The target is a helix-turn-helix transcriptional regulator from Lactobacillaceae, possibly a single domain of it. Its site was a mostly helical surface where hydrophobic side chains lay among polar and charged ones.

Target sequence: MIVSCIKPKRVNLERIKELREKNNLTKSKMAQLMGFKTTEKYSRRESGEYSFQVDELPVLSEIFHVKIEKFFE

Starting nanobody (VHH): QVQLQESGGGLVQAGGSLRLSCAASGSIPDTYLMTWYRQAPGKQREWVATMDSDGTKNYASSVEGRFTLSRDNAKNTVYLQMNSLKPEDTAVYYCNLLQLGRSYWGQGTQVTVSS

Co-folded model of the target and the binder:
């Protein structure tokens, strides 16, 4: 019997960037759609300087038309 | 708040066409996404097409080339022109508006494509 450890998954920021570009969305527009006051709030999340919050992931799912699972490595 | 009303659904023969409308009323912001989804009985909701507030359009691969988005800004209405309809397009079609992290839904309109 093989026992494996649970491995935490990380948000795949490159995937999120690819999806944004595929949908022809600027970072400014992403901030507005997500209800952020500044473009920098979105940009810091996509760059990894700041983490996406859990309740923000469903909004990304609606914007990109993919299941939340697709945002993880 | 935003209210959405779909219309234009119905029964059509395969190969036919329908035009769906999604009329928005209430406080409509400068930046939004207006999206068509569809759901057939017993299936998960499926993305169909999205128009953003500046007119950029994106389509699911299953409908690209057959469905066309357009908008009448004076009426705050987005249209989905559905051509070359197939029985597989049979579903309830919902329009959705996303703004400021919030989502608004219409009640849906039935599209039935007979062979």
């Amino acid at each position: 019997m093989i026992v494996s450890c649970i491995k935490p998954k990380r948000v795949n920021l490159e995937r999120i960037k690819e999806l944004r570009e595929k949908n022809n969305l600027t970072k400014s527009k992403m901030a507005q759609l997500m209800g952020f006051k500044t473009t920098e709030k979105y940009s810091r999340r996509e760059s990894g300087e700041y983490s996406f919050q859990v309740d923000e992931l469903p909004v990304l799912s609606e914007i990109f038309h993919v299941k939340i699972e697709k945002f993880f490595e | 708040q935003v209210q959405l009303q779909e219309s234009g659904g119905g029964l059509v023969q395969a190969g036919g066409s329908l035009r769906l409308s999604c009329a928005a009323s209430g406080s409509i912001p400068d930046t939004y996404l207006m999206t068509w989804y569809r759901q057939a009985p017993g299936k998960q909701r499926e993305w169909v097409a999205t128009m953003d507030s500046d007119g950029t359009k994106n389509y699911a691969s299953s409908v690209e080339g057959r469905f066309t988005l357009s908008r009448d800004n004076a009426k705050n209405t987005v249209y989905l022109q559905m051509n070359s309809l197939k029985p597989e397009d049979t579903a309830v079609y919902y329009c959705n508006l996303l703004q400021l992290g919030r989502s608004y839904w219409g009640q849906g309109t039935q599209v039935t494509v007979s062979s």

Numbering is sequential along each chain rather than by an antibody scheme. All structures and binding changes here were computed from predicted interfaces, not measured.

At the start, the binder's CDR1 and CDR3 met the target around Leu33 and Ile63, while CDR2 reached target Lys29 and His65. Every mutation was in the binder, and each mutant was compared with the parent sequence, the best design up to that point.

## Mutant 1

T31N+L33W+L100F changed binder Thr31, hydrogen-bonded to target Gln32; binder Leu33, against target Leu33 and Ile63; and binder Leu100, beside target Gly35. The predicted effect was strongly negative. No reliable pose emerged, so crowding by the larger rings was only a possible explanation.

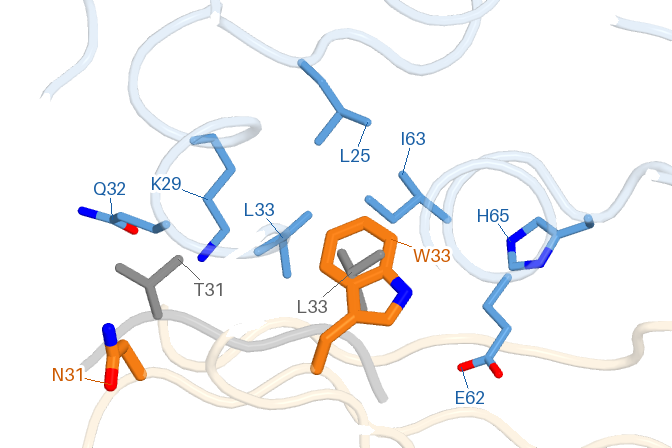
L33W and T31N near target Gln32, Leu33 and Ile63, with old side chains gray, new ones orange and target residues blue. The close-ups each come from a single predicted structure, whose polar contacts are dashed; the text goes by what most predictions agree on, which may be fewer bonds.

## Mutant 2

D52F+L100K+G101M replaced binder Asp52, salt-bridged to target Lys29, and binder Leu100 and Gly101, both backbone-bonded to target Leu33. The modelled interaction was about unchanged, and the parent stayed. The backbone bonds survived, the phenylalanine met target Leu25, Lys29 and Leu33, and the methionine reached target Met34 and Val59. New packing may have offset the lost salt bridge.

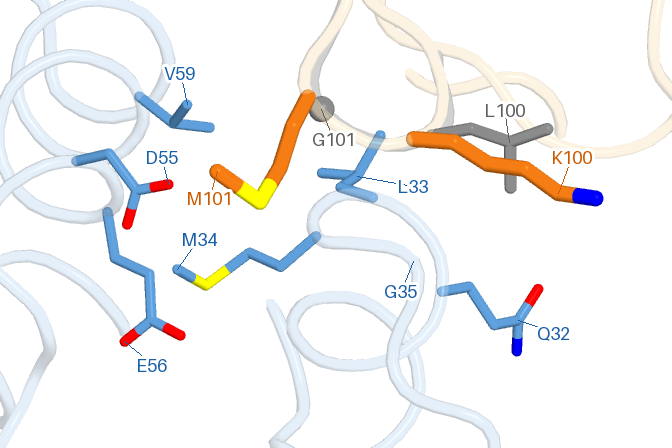
G101M and L100K near target Leu33, Met34, Gly35 and Val59.

## Mutant 3

L100N altered a CDR3 leucine that rested on target Gly35 and bonded through its backbone to target Leu33. The calculation favored it, and it became the parent sequence. The asparagine kept the backbone bond but left Gly35. Contacts did not explain the gain, though a small polar residue may have suited this spot better.

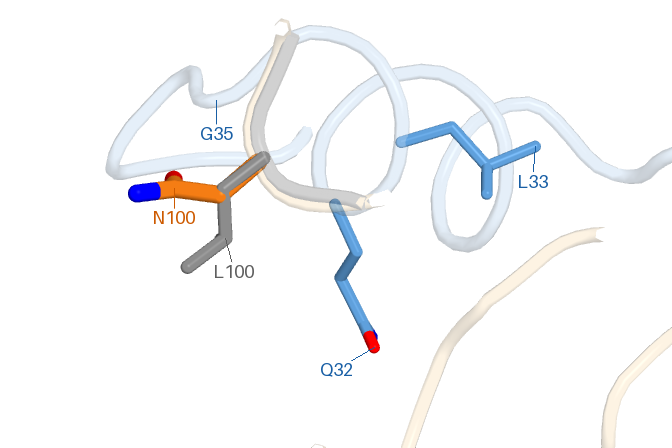
L100N beside target Gln32, Leu33 and Gly35.

## Mutant 4

T31V+D52F+Q99E removed the binder hydroxyl bonded to target Gln32, the aspartate paired with target Lys29, and a glutamine grazing target Leu33. The predicted effect was neutral, so the parent was kept. The valine lay against target Gln32 and Leu33, the phenylalanine met target Leu25, and the glutamate stayed peripheral. Hydrophobic contact perhaps balanced the lost polar bonds.

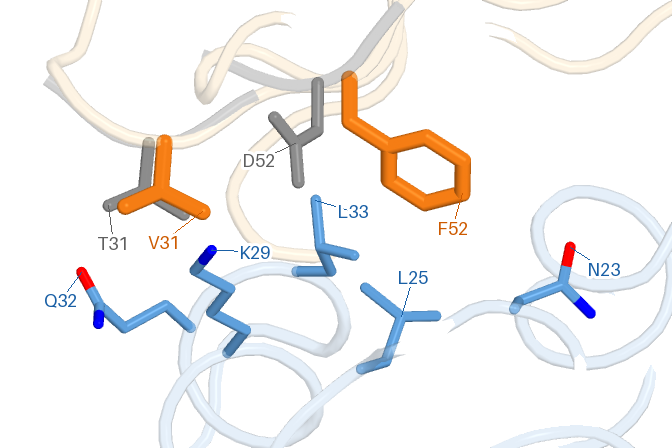
T31V and D52F near target Leu25, Lys29, Gln32 and Leu33.

## Mutant 5

D52Y+D54E changed both CDR2 aspartates salt-bridged to target Lys29. This was a better predicted binder and became the parent. Binder Tyr52 covered target Asn23 and Leu25 and hydrogen-bonded to Asn23 and the target's Ile63 backbone, while binder Glu54 made only glancing contact. A ring with a hydroxyl plausibly suited this partly polar patch, although the two mutations were not separated.

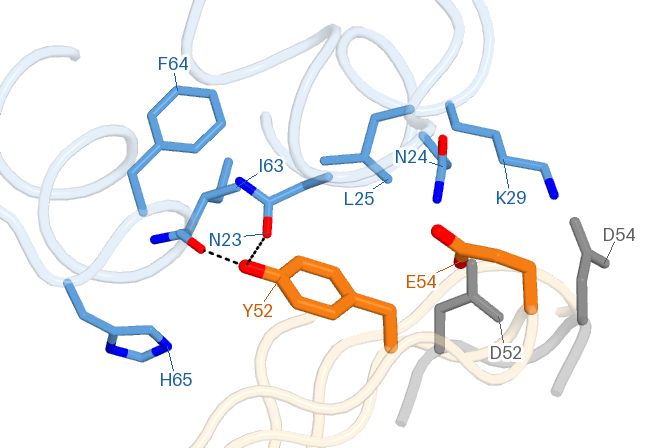
D52Y and D54E near target Asn23, Leu25, Lys29 and Ile63.

## Mutant 6

T31V+K57A+G101R changed binder Thr31, bonded to target Gln32; binder Lys57, without a steady contact; and binder Gly101, backbone-bonded to target Leu33. The modelled interaction got stronger, and all three were carried forward. Binder Arg101 kept the backbone bond, lay along target Met34 and Val59, and formed a salt bridge with target Asp55. The valine retained the threonine's packing, and the alanine made no steady contact. Arginine's long, charged side chain offered a likely but unisolated explanation.

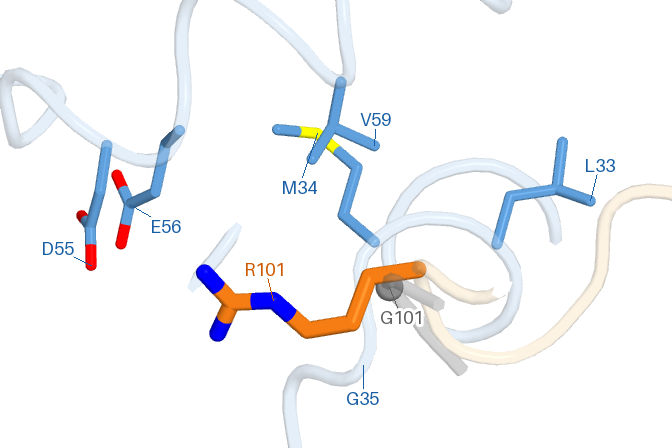
G101R near target Met34, Asp55 and Val59.

## Mutant 7

Y52W+L98M+N100D replaced binder Tyr52, bonded to the target's Ile63 backbone; binder Leu98, against target Glu62 and Ile63; and binder Asn100, backbone-bonded to target Gln32 and Leu33. It was a far poorer predicted binder. The tryptophan still packed but bonded to the target's Asn23 backbone instead, the methionine left Glu62, and the aspartate lost the backbone bonds. Any of these could have contributed.

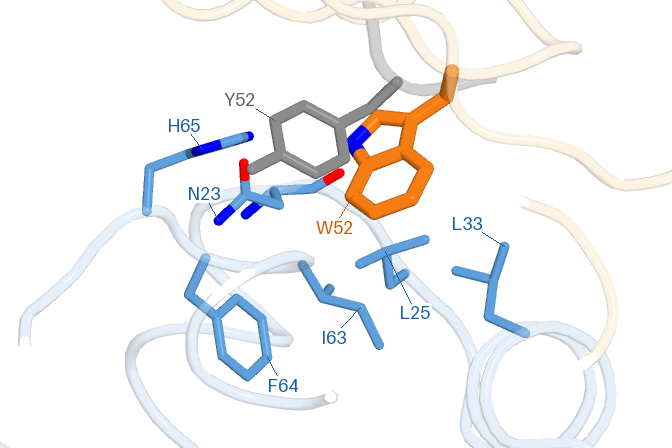
Y52W near target Asn23, Leu25, Leu33 and Ile63.

## Mutant 8

V31I+L33G+S103F altered binder Val31 and Leu33, both against target Leu33, and binder Ser103, loosely near target Glu62. The calculation strongly disfavored it and could not place the binder with confidence. Glycine may have left a hole over target Leu33 and Ile63, but the other mutations could also have mattered.

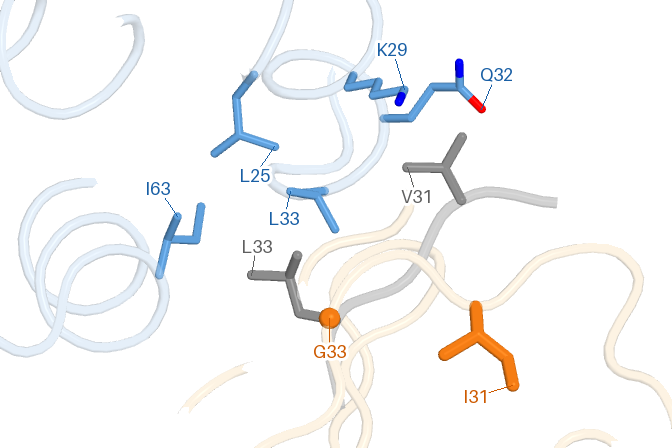
V31I and L33G, laid onto the parent's pose, near target Lys29, Leu33 and Ile63.

## Mutant 9

S53T added a methyl group to a binder serine that brushed target Lys29. Predicted binding held roughly level, and the mutation was not kept. The threonine only skimmed target Leu25 and Lys29, probably too lightly to matter.

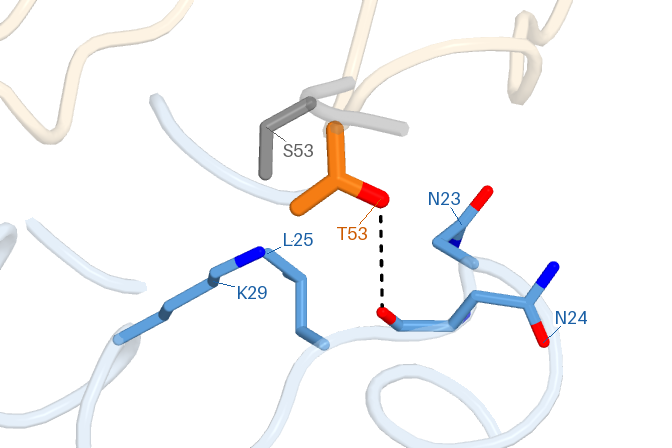
S53T near target Leu25 and Lys29.

## Mutant 10

Y32R+Y52F+L98M changed binder Tyr32, at the edge of target Leu33; binder Tyr52, bonded to the target's Ile63 backbone; and binder Leu98, against target Glu62 and Ile63. The modelled interaction got much weaker. The arginine stayed marginal, the phenylalanine kept target Asn23 and Leu25 but lost Ile63, and the methionine again left Glu62. The missing hydroxyl was one suspect, as was L98M, shared with mutant 7.

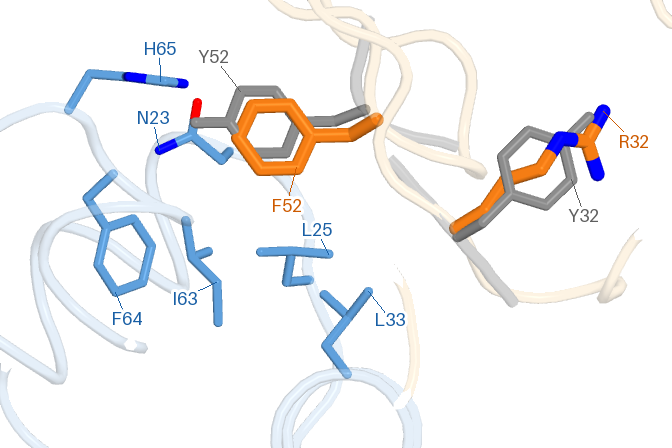
Y52F and Y32R near target Asn23, Leu25, Leu33 and Ile63.

## Mutant 11

V31L+E54D+N58E replaced binder Val31, against target Lys29, Gln32 and Leu33; binder Glu54, then without a steady partner; and binder Asn58, loosely near target Lys22 and Asn23. The mutant was expected to be a much weaker binder. With no dependable pose, the cause remained unclear, although leucine may have been too bulky.

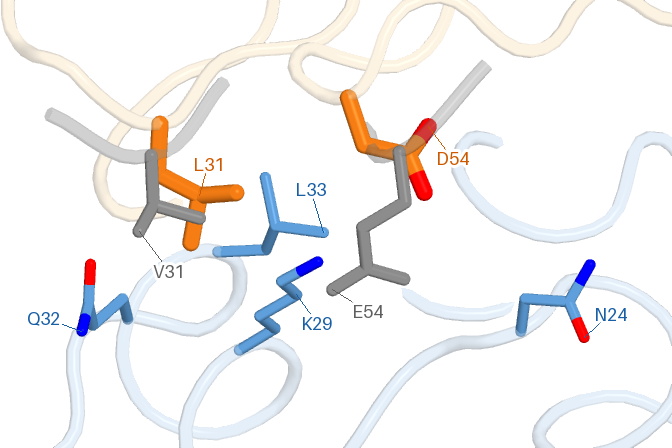
V31L and E54D near target Lys29, Gln32 and Leu33.

## Mutant 12

V31T+S53N+R101E changed binder Val31, against target Gln32; binder Ser53, grazing target Lys29; and binder Arg101, paired with target Asp55. The predicted effect was strongly negative. The threonine regained its Gln32 bond and the asparagine bonded to the target's Asn24 backbone, but the glutamate lost the salt bridge and contact with target Val59. Placing an acid near target Asp55 and Glu56 was the likeliest cost.

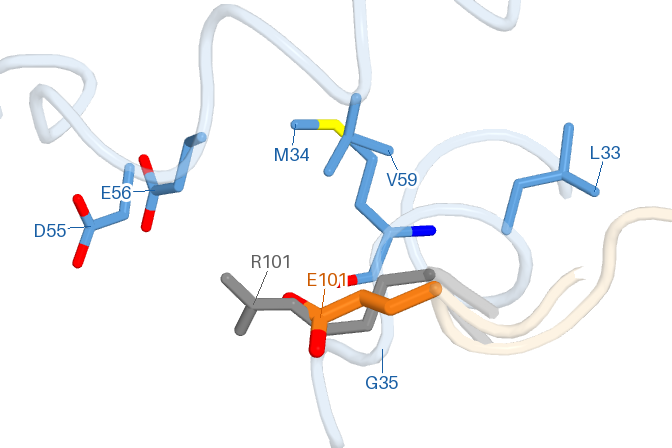
R101E near target Met34, Asp55, Glu56 and Val59.

## Mutant 13

P29S+S53T+G55D changed binder Pro29 and Gly55, neither in steady contact, and binder Ser53, lightly touching target Lys29. The calculation favored this mutant, which became the parent. The threonine now rested on Lys29, while the other two still lacked steady partners. Since S53T alone had been neutral, the others probably contributed, perhaps through loop shape or charge.

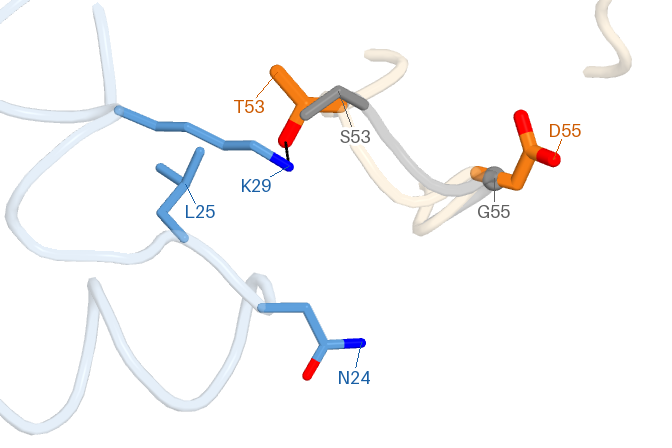
S53T and G55D near target Asn24, Leu25 and Lys29.

## Mutant 14

Y52S removed the binder ring that covered target Asn23, Leu25 and Ile63 and bonded to the Ile63 backbone. It was a poorer predicted binder. The serine only brushed Leu25, and binder Trp47 lost its hydrogen bond to target His65. This single mutation suggested that a hydroxyl was insufficient without the ring's reach and packing.

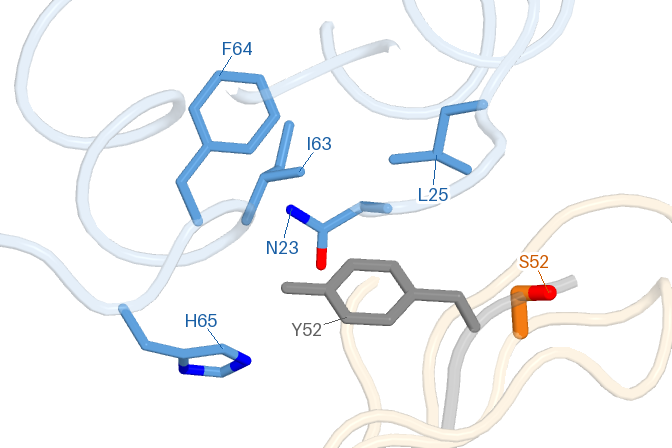
Y52S near target Asn23, Leu25 and Ile63.

## Mutant 15

Y32D+T53L+N96R replaced binder Tyr32 and Asn96, which grazed target Leu33 and Glu62 respectively, and binder Thr53, against target Lys29. The modelled interaction got much weaker. The arginine gained a salt bridge to Glu62 and the leucine reached target Leu33, but the aspartate made no steady contact and binder Val31 left target Lys29 and Leu33. Disturbed CDR1 packing may have outweighed the additions.

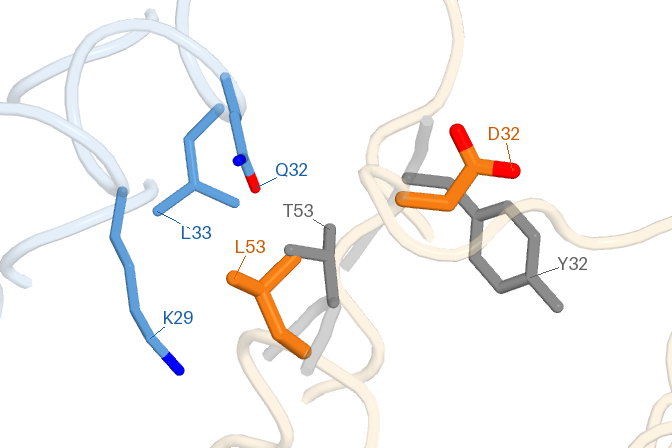
T53L and Y32D near target Lys29, Gln32 and Leu33, with the old binder laid onto the new pose.

## Mutant 16

T53D+N58Q+R101Y changed binder Thr53, against target Lys29; binder Asn58, loosely near target Asn23; and binder Arg101, along target Met34 and Val59. The mutant was expected to be a weaker binder. The tyrosine preserved the arginine's contacts and the glutamine bonded to Asn23, but the aspartate made only slight contact and binder Glu54 lost a salt bridge to Lys29. That loss, or the missing positive charge, may have been responsible.

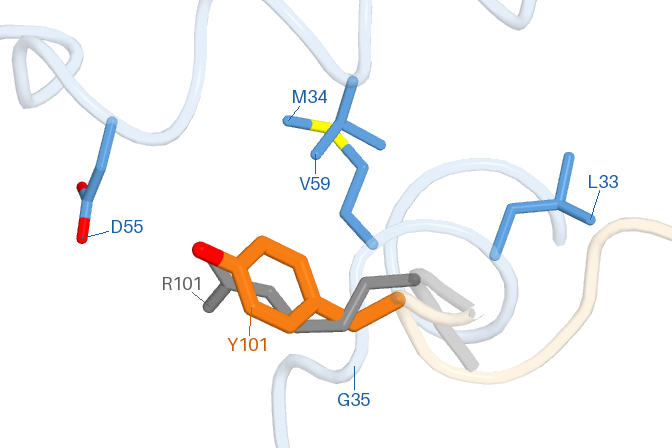
R101Y near target Leu33, Met34, Asp55 and Val59.

## What the predictions favored

Mutant 13 was the best design overall, a far better predicted binder than the start, with a confidently modelled interface. It carried P29S+T31V+D52Y+S53T+D54E+G55D+K57A+L100N+G101R.

Final sequence: QVQLQESGGGLVQAGGSLRLSCAASGSISDVYLMTWYRQAPGKQREWVATMYTEDTANYASSVEGRFTLSRDNAKNTVYLQMNSLKPEDTAVYYCNLLQNRRSYWGQGTQVTVSS

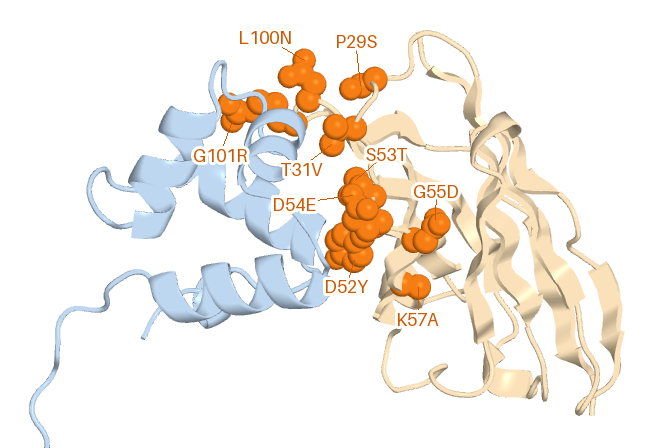
The final complex, with the target pale blue, the binder pale orange and side chains that differ from the start as orange spheres.

The predictions favored moderately sized aliphatic residues, binder Val31, Leu33 and Leu98, over the target's Leu33 and Ile63 patch. Binder position 52 suited tyrosine, with its ring on target Asn23 and Leu25 and a hydrogen bond to the Ile63 backbone. In CDR3, they favored asparagine at 100 and arginine at 101, which bonded to the target's Leu33 backbone and covered target Met34 and Val59. Its salt bridge to target Asp55 did not persist in the final model.

Polar contacts completed the interface: binder Thr53 and Glu54 with target Lys29, binder Thr56 with target Asn24, binder Trp47 and Thr50 with target His65, and binder Ser103 with target Glu62.

The clearest change to avoid was shrinking binder Tyr52 to serine. The calculation also disfavored mutants with residues larger than valine at binder position 31, replacements at 32, 33 or 98, or acids at 100 or 101, though each of those came with other mutations.